Engineer: The target is the DUF2764 domain-containing protein from Gemmatimonas sp. SG8_38_2.
Target sequence: MRRRYYQLVASLPALPDFRRTRLLPLSRWRLEERLSLLHDDDRAELMKAERLVSWRRQPVSRTTEQIVAIYDDVMATTRNQDLRAMVDFRMNMRTVMVALRLRRRGKGAPSGQWGTGPYTRFIESRWAEPEFGLAAVFPWIPDAQSLLDRGDAMELEKLLMGQSWKRLSQIADSRPFGFEQVFAFAYKWDILHRWLSYDAEKARERFEELIMEVTSDHQDLFA
Starting binder, the first baseline: MSKKERLEELAKLLAEASKFMEAAINIAFDTGGEVLKEEIKNVKKQYRKKKKKIIKEAIKILKEK

Computed backbone of the complex, before any changes:
């Protein structure tokens, strides 16, 4: 029997498309409060998969070997099929992006443990093909390549976040009142939170603070 | 253009540079961070240079009579 989370799901506000909203409708503290209502095993699966799926800032020291180990553990221990599919979706995106970046730098087809999932070897064998032969599977590749060529990091992140947002929305729509609506909300919340963190108003406030610090340190220059 | 308007323009330039740097680093980590370590270092270096130039210009404006 699938668990149903009628009260939990009803308590979650709507998340408008991350590209069209300026407001985060729920604080992180209140999100965590809602997530505490999950059964322990569902919460454990959400938290474990979060390390791969979520757009929260990841540890900068995390190696490819560590990512592969986390992936193997998640795929071995997660029972929810939609969550496993989301993990594969996100990791396939990573594998393709690593390949695009390596090829752009003039590297040959990589060997060893450089990616995860079923397309790793396929990409190696099709390294010279513009989309690695994967444009039908990952229609976003031509746009991602173009954005890489232009160095447009903001639009590249927006493109990839958009793919994750779309997939999470599809999963949630197919599973009324399920665990899937809860983890899709949580992971979409992370996308929205990160996108809003690029707020120019906050950066302006930070600039003013920096100027105050520098001029305070050099007050003798104004005397 | 007034001092205030010029400082506001520099704040805007730094905000855009900061957003670009953060997005470039985040996307590199999300898409292969360890493999792209040197690119991440270069992105950080370019941002620091731009930030330094903007701050120097802001200080110059503040010193004008």
């Amino acid at each position: 029997m699938r668990r149903r989370y009628y009260q939990l799901v009803a308590s979650l506000p709507a998340l408008p498309d991350f590209r069209r909203t300026r407001l985060l409708p729920l604080s992180r503290w209140r999100l965590e409060e809602r997530l505490s209502l999950l059964h322990d095993d569902d919460r454990a699966e959400l938290m474990k998969a979060e390390r791969l799926v979520s757009w929260r800032r990841q540890p900068v020291s995390r190696t490819t070997e560590q990512i592969v180990a986390i992936y193997d553990d998640v795929m071995a221990t997660t029972r929810n099929q939609d969550l496993r599919a989301m993990v594969d979706f996100r990791m396939n995106m990573r594998t393709v992006m690593v390949a695009l970046r390596l090829r752009r730098r003039g590297k040959g087809a990589p060997s060893g443990q450089w990616g995860t999932g079923p397309y790793t070897r396929f990409i190696e064998s099709r390294w010279a093909e513009p989309e690695f032969g994967l444009a039908a599977v990952f229609p976003w590749i031509p746009d991602a390549q173009s954005l890489l060529d232009r160095g447009d990091a903001m639009e590249l992140e927006k493109l990839l976040m958009g793919q994750s947002w779309k997939r999470l929305s599809q999963i949630a729509d197919s599973r009324p009142f399920g665990f899937e609506q809860v983890f899709a909300f949580a992971y979409k919340w992370d996308i929205l939170h990160r996108w809003l963190s690029y707020d120019a108003e906050k950066a302006r406030e930070r600039f003013e603070e920096l100027i105050m610090e520098v001029t305070s340190d050099h007050q003798d220059l104004f005397a | 253009m007034s001092k205030k308007e010029r400082l506001e323009e520099l704040a805007k330039l730094l905000a855009e540079a900061s957003k670009f740097m953060e997005a470039a680093i985040n996307i590199a980590f999300d898409t292969g961070g360890e493999v792209l370590k040197e690119e991440i270092k270069n992105v950080k270096k370019q941002y620091r240079k731009k930030k330094k130039k903007i701050i120097k210009e802001a200080i110059k404006i503040l010193k004008e009579k």
Every structure and every binding outcome discussed here is computed by a model, not measured in a laboratory.

Engineer: Start with I59A, late in the binder's second helix. Is predicted binding to the target diminished in this mutant?

Analyst: No, it is predicted to be undiminished, about level with the baseline, which stays as it is. Alanine keeps the position nonpolar but removes most of the side chain's bulk. The model finds no dependable placement of the binder on the target with either residue, so there are no contacts to explain the result.

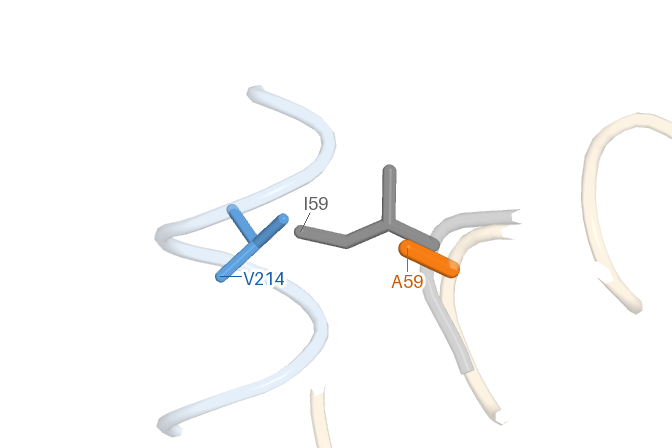
Close-up of I59A, with the old side chain in gray, the new one in orange and the target's V214 in blue. Here and below, any dashes link polar atoms that lie close in one sampled model; some don't hold up in repeat predictions, and the text doesn't count them.

Engineer: Next is F29Y, near the end of the binder's first helix. Tighter, looser or the same predicted binding?

Analyst: The same, as far as the model can tell, so F29 stays. The substitution keeps the aromatic ring and adds a hydroxyl group. Again neither version has a trustworthy pose, so what that hydroxyl would meet on the target is unknown.

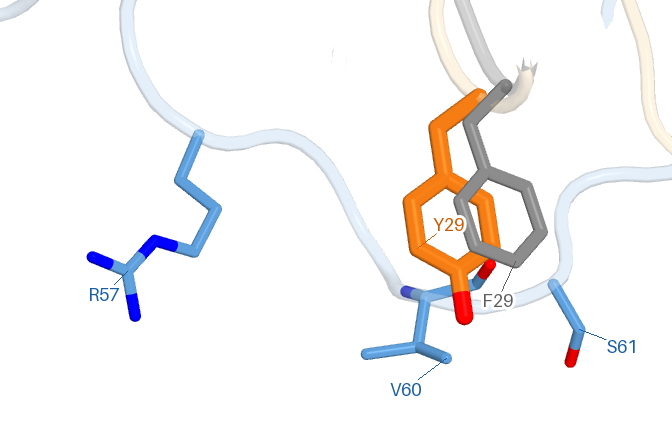
Close-up of F29Y with the target's R57, V60 and S61.

Engineer: And L62V, close to the binder's C-terminus: is the mutant predicted to bind the target better?

Analyst: No, about the same, and the baseline keeps L62. Valine is slightly smaller than leucine and just as nonpolar, so the change is mild. With no reliable pose before or after, the contacts can't say more.

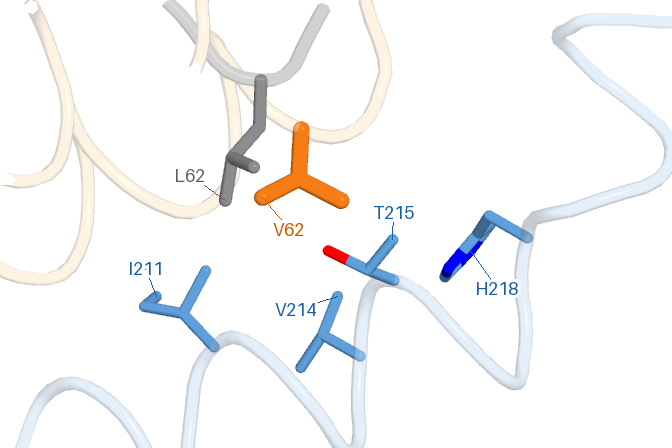
Close-up of L62V with the target's I211, V214, T215 and H218.

Engineer: Now F20Q, in the middle of the first helix. Does the model favour or disfavour complex formation with this substitution?

Analyst: It favours it, by a large margin, and F20Q joins the baseline. The binder now has a confident predicted pose. The Q20 side chain hydrogen-bonds to the target's D152 and to the backbone of A153 and M154, and it also packs against M154. F20 had no dependable pose to compare with, but a likely reason is polarity: glutamine can hydrogen-bond to this polar stretch, and a phenylalanine side chain can't.

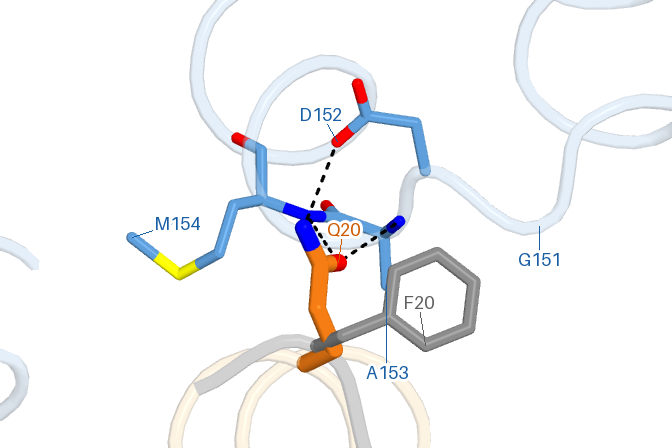
Close-up of F20Q with the target's G151, D152, A153 and M154.

Engineer: Take Q20E, G32A and L36F together. Position 32 is in the loop between the helices, and 36 is early in helix 2. Would this mutant be predicted to hold the target more firmly?

Analyst: No, far less firmly, so all three are dropped. E20 keeps a side-chain hydrogen bond to the backbone of the target's A153 and its packing on M154, but loses the bonds to D152 and to M154's backbone. A32 only grazes T64, R94 and V98. F36 gains packing on R101, L102 and R105, where L36 had no steady contact, while the binder's F29 comes away from R57. One plausible contributor is E20's negative charge beside D152, also negative, but the three substitutions aren't separated.

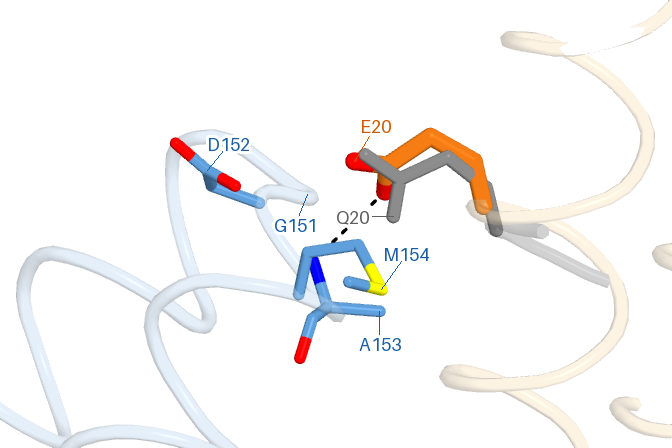
Close-up of Q20E with the target's G151, D152, A153 and M154.

Engineer: What about G32S alone? Is predicted binding diminished?

Analyst: Yes, diminished, and G32 stays for now. The contacts don't readily explain it. G32 merely brushes the target's R94, whereas S32 packs on T63 and hydrogen-bonds to T64 through both its side chain and its backbone. Elsewhere, the binder's E22 gains a salt bridge with R57. D30 loses one with R194, though it also moves away from E157, a like charge, and packs on R94.

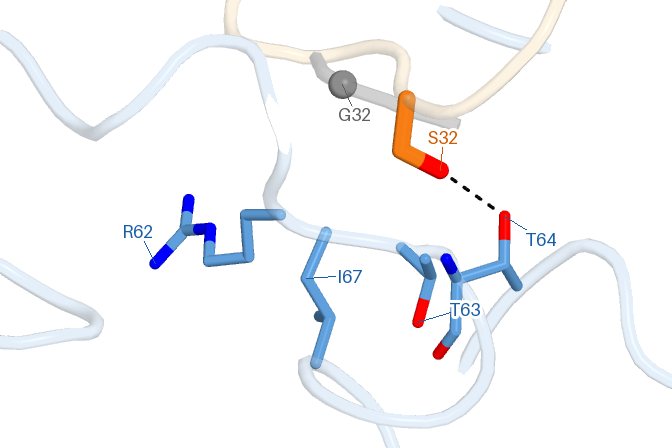
Close-up of G32S with the target's R62, T63, T64 and I67.

Engineer: Now G32S again, this time with A11K and K19L, both in helix 1. Tighter, looser or the same?

Analyst: Tighter, by prediction, and all three substitutions enter the baseline. A11 packs on the target's F207; K11 adds packing on R204 and a salt bridge with E208. K19 packs on M154 and Y198; L19 packs on Y198 and A200. S32 makes the same contacts as before, and D30 again loses its salt bridge with R194. Since G32S alone scores worse, the gain probably comes from A11K, K19L or both, and this mutant can't say which.

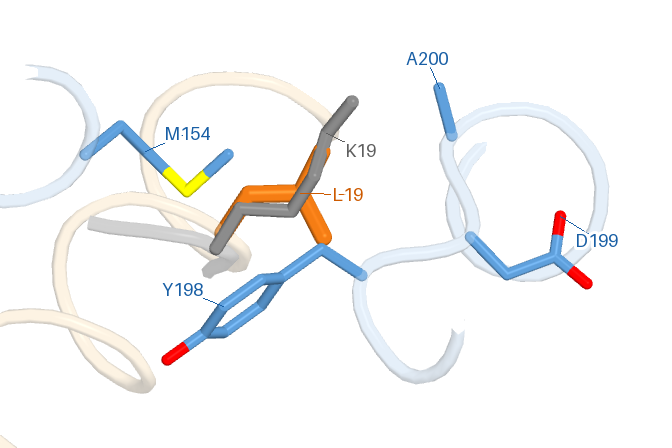
Close-up of K19L with the target's M154, Y198, D199 and A200.

Engineer: I27Y is next, further along helix 1. Does the binder bind the target better with it, according to the model?

Analyst: No, far worse, so I27 remains. I27 packs on the target's A153, L156 and E157. Y27 keeps L156 but otherwise turns to M97, R101 and L160, and its backbone hydrogen-bonds to R101. The binder's T31 and E38 pick up packing on R101 and R105, while F29 loses its packing on Q58 and its backbone hydrogen bond to R94. Tyrosine is probably too large for the space isoleucine fills, which would fit the shift in neighbouring contacts.

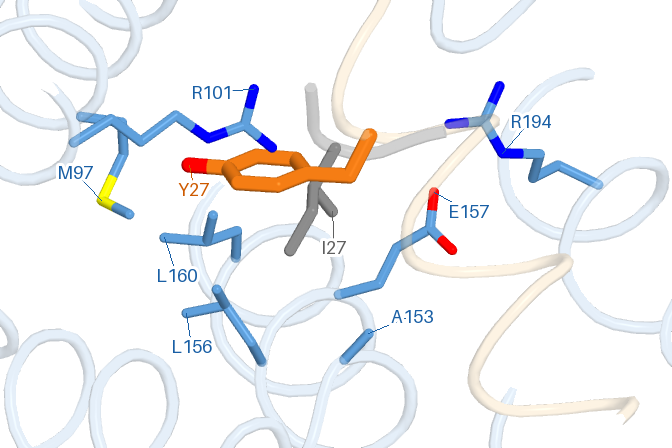
Close-up of I27Y with the target's M97, R101, A153, L156, E157, L160 and R194.

Engineer: And L7V, near the start of helix 1: is complex formation predicted to be favoured or disfavoured?

Analyst: Neither; it is predicted to be unaffected, and L7 stays. L7 lies at the fringe, just grazing the target's F207. V7 packs on F207 a little more fully, and the binder's I55 gains packing on I211. Both side chains are nonpolar and similar in size, which may be why so little changes.

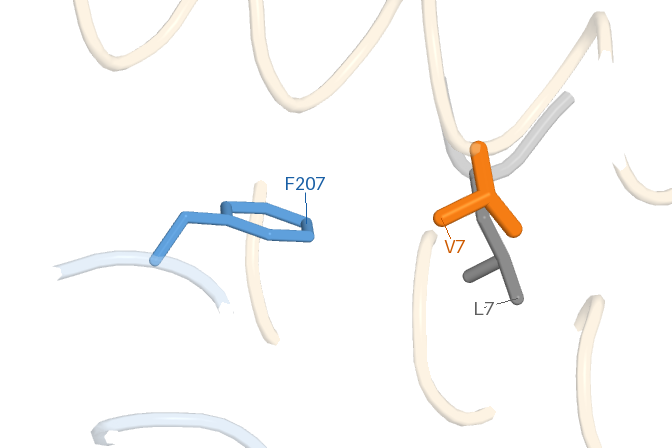
Close-up of L7V with the target's F207.

Engineer: L14F sits two turns further along the same helix. Would the binder be expected to hold the target more firmly?

Analyst: Yes, more firmly, and F14 becomes part of the baseline. L14 packs on the target's F207 alone; F14 reaches R206 and L210 as well. The binder's I25 also gains packing on R57, while S32 loses its packing on T63. The likely reason is size: the larger aromatic side chain covers more of this mostly nonpolar patch.

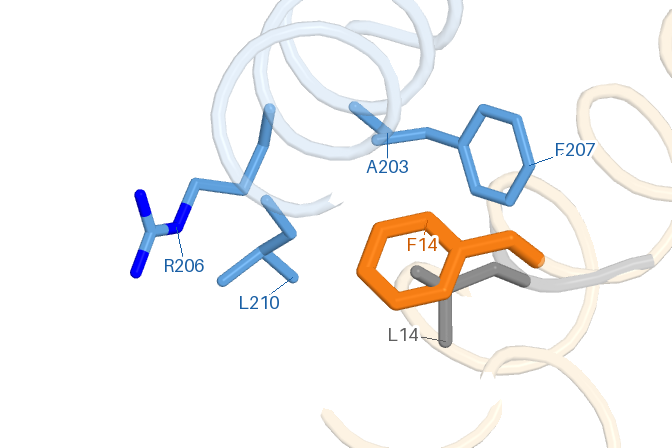
Close-up of L14F with the target's A203, R206, F207 and L210.

Engineer: Consider A23G, L36A and A58P together, the first in helix 1 and the others in helix 2. Is predicted binding diminished?

Analyst: Yes, severely, and none is kept. A23 packs on the target's A153, M154 and Y198, which G23 only skims. L36 packs on V60, and A36 has no steady contact. P58 packs on F207 and I211, which A58 scarcely met. The binder's L10 and I25 lose F207 and R57, and N26 swaps a side-chain hydrogen bond to R194 for a backbone one. Glycine and proline both tend to weaken helices, which may contribute, but the damage can't be assigned to one substitution.

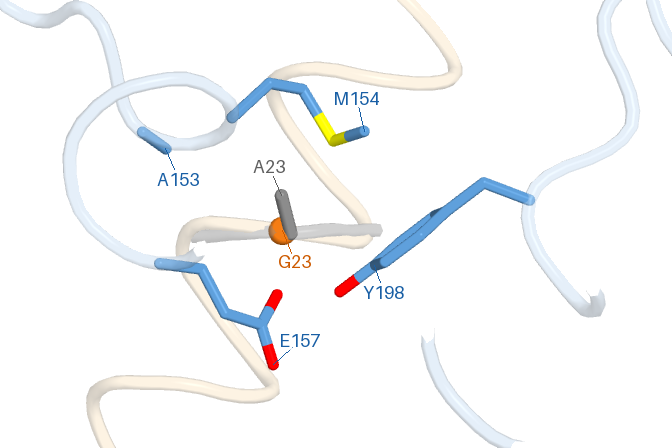
Close-up of A23G with the target's A153, M154, E157 and Y198.

Engineer: Then K11Q, L19K and L36M. What is the verdict: tighter, looser or the same?

Analyst: Looser, on the model's estimate, so the baseline is unchanged. Q11 gives up the salt bridge with the target's E208 but hydrogen-bonds to it and to the backbone of R204. K19 keeps M154 and Y198 but loses A200. M36 still packs on V60. Around them, the binder's I25 loses R57. Restoring a charged lysine at 19, against a largely nonpolar surface, is a reasonable suspect, though not an isolated one.

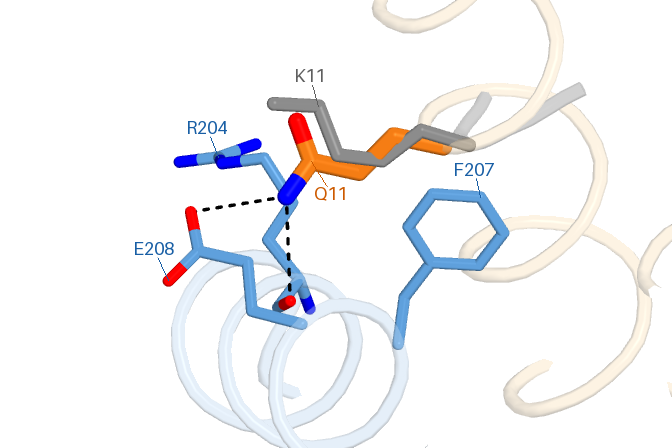
Close-up of K11Q with the target's R204, F207 and E208.

Engineer: Back to position 29, now with F29N. Is the mutant predicted to bind better?

Analyst: No, about the same, so F29 stays. F29 packs on the target's R57, Q58 and V60; N29 keeps only Q58. The hydrogen bond to R94 survives because it comes from the binder's backbone, which may be part of why the smaller side chain is tolerated. The binder's I25 and K37 lose packing on R57 and V60, while S32 and E38 gain some on T64 and R105.

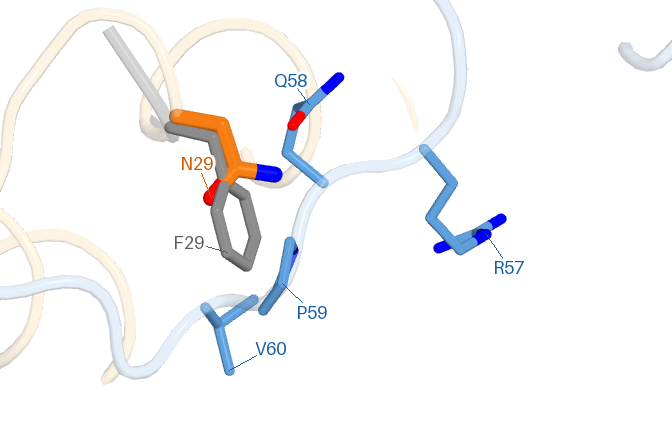
Close-up of F29N with the target's R57, Q58, P59 and V60.

Engineer: F14I, N26K and E38M come together. Does the model favour or disfavour the complex?

Analyst: It strongly disfavours it, and all three are rejected. I14 keeps the target's F207 but loses R206 and L210. N26 makes side-chain hydrogen bonds to R57, R194 and Y198; K26 has one to S197 and a backbone bond to R194. E38 has a salt bridge with R105, and M38 only packs there. Adding a positive charge and removing a negative one near target arginines probably hurts, but the shares are unknown.

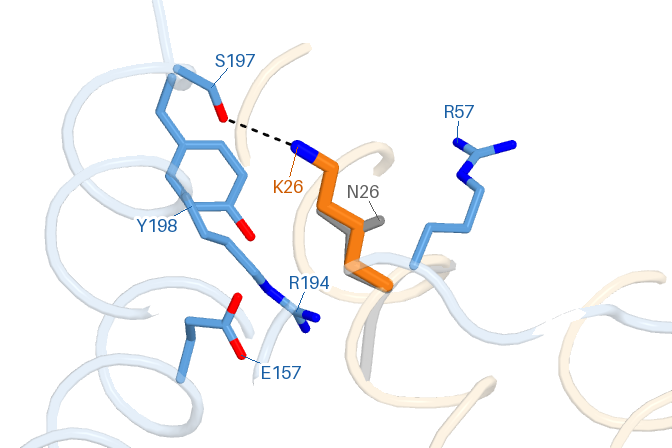
Close-up of N26K with the target's R57, E157, R194, S197 and Y198.

Engineer: Now K11A alone. Would the binder be predicted to hold on more firmly?

Analyst: No, about as firmly as before, so K11 stays. A11 still packs on the target's R204 and F207 but loses the salt bridge with E208. K11 also sits against R204, a like charge, which may offset what the salt bridge offers. The result hints that A11K added little to the earlier three-part gain, although the baseline has since acquired F14.

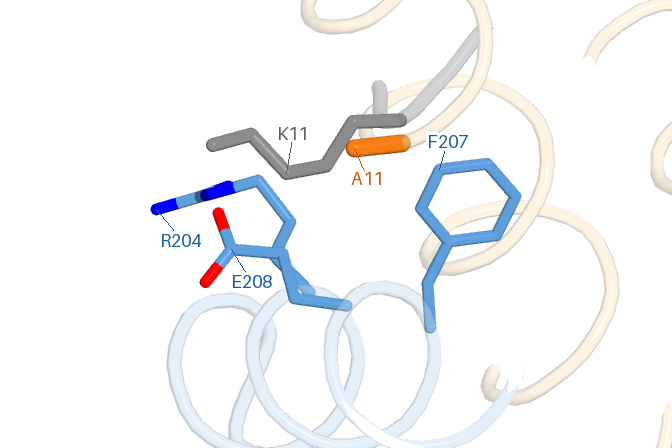
Close-up of K11A with the target's R204, F207 and E208.

Engineer: Next, K11H, F14L and A28D, all in helix 1. Is predicted binding diminished?

Analyst: Yes, greatly, and the baseline holds. H11 packs on the target's F207 and E208 but loses R204 and the salt bridge. L14 is back to F207 alone. D28 has no steady contact, where A28 just touched R101. The binder's L10 and I25 also lose F207 and R57. Undoing L14F probably costs something, since that substitution helped by itself, but the rest of the loss can't be divided up.

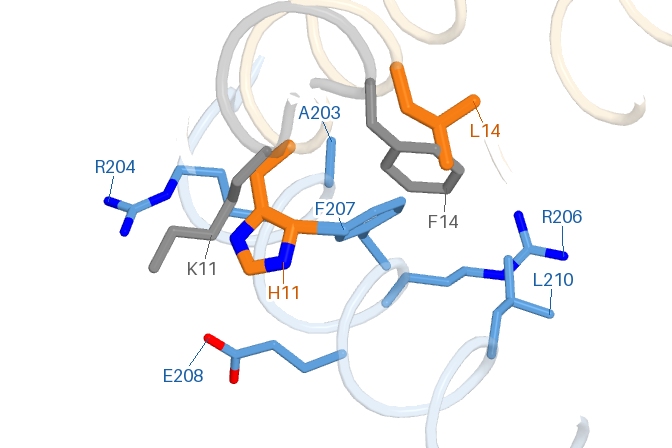
Close-up of K11H and F14L with the target's A203, R204, R206, F207, E208 and L210.

Engineer: And S18P in helix 1, with E39T and I59L in helix 2: tighter, looser or the same?

Analyst: Much looser, by prediction, so none is adopted. P18 grazes the target's A203 just as S18 does, and L59 packs on V214 as I59 does. E39 forms salt bridges with R101 and R105, and T39 has no steady contact. The binder's L10 and I25 lose F207 and R57 here too. Losing an acid that pairs with two arginines is a plausible cause, but proline within a helix could also matter.

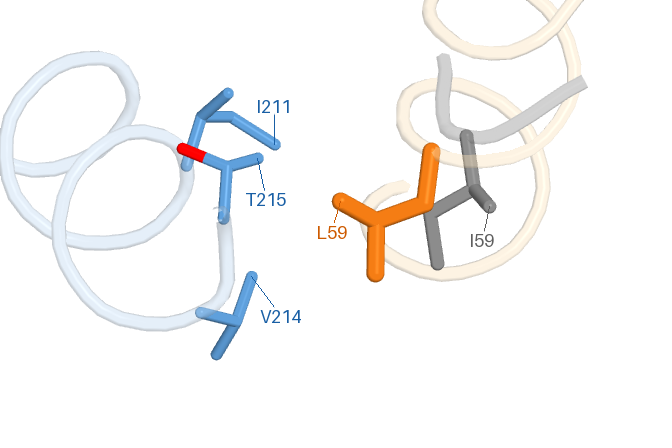
Close-up of I59L with the target's I211, V214 and T215.

Engineer: Which design is the overall best, then?

Analyst: The baseline that gained L14F. It carries F20Q, A11K, K19L, G32S and L14F, and is predicted to bind far better than the starting binder.
Best design: MSKKERLEELKKLFAEASLQMEAAINIAFDTSGEVLKEEIKNVKKQYRKKKKKIIKEAIKILKEK

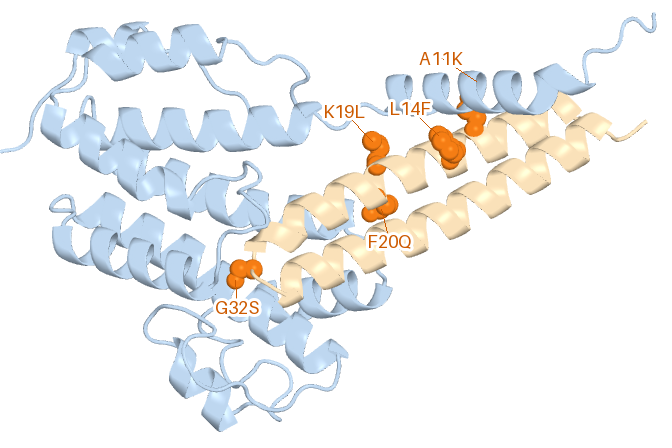
The whole final complex, with the target in pale blue, the binder in pale orange and the side chains that differ from the start as orange spheres.

Engineer: What does this target want from a binder?

Analyst: The predictions favor a first helix that does most of the work. Position 20 wants an uncharged, hydrogen-bonding side chain: glutamine suits the target's D152 to M154 stretch, phenylalanine does far worse, and glutamate looks risky, though it was tried only in company. Position 14 wants a large aromatic over R206, F207 and L210. Position 27 wants isoleucine's modest nonpolar bulk, not tyrosine. Position 19 seems to prefer leucine to lysine, but no mutant isolates that.

The target is rich in arginines here, so acids suit it: the binder's E22, D30, E38 and E39 pair with R194, R90, R105 and R101. Mutants that lose E38 or E39 fare far worse, always with other changes. N26, which hydrogen-bonds to R57, R194 and Y198, also seems worth keeping.

Some positions are forgiving. Position 11 accepts lysine or alanine, 29 accepts asparagine, and 7 accepts valine. S32 is an open question, because it hurt alone and was carried forward only with two partners. The early results at 59 and 62 teach little without a pose.

What to avoid, as far as the predictions go, is extra positive charge near the arginines, oversized side chains at 27 and, more tentatively, glycine or proline within the helices. Whether any of these designs really binds remains unknown.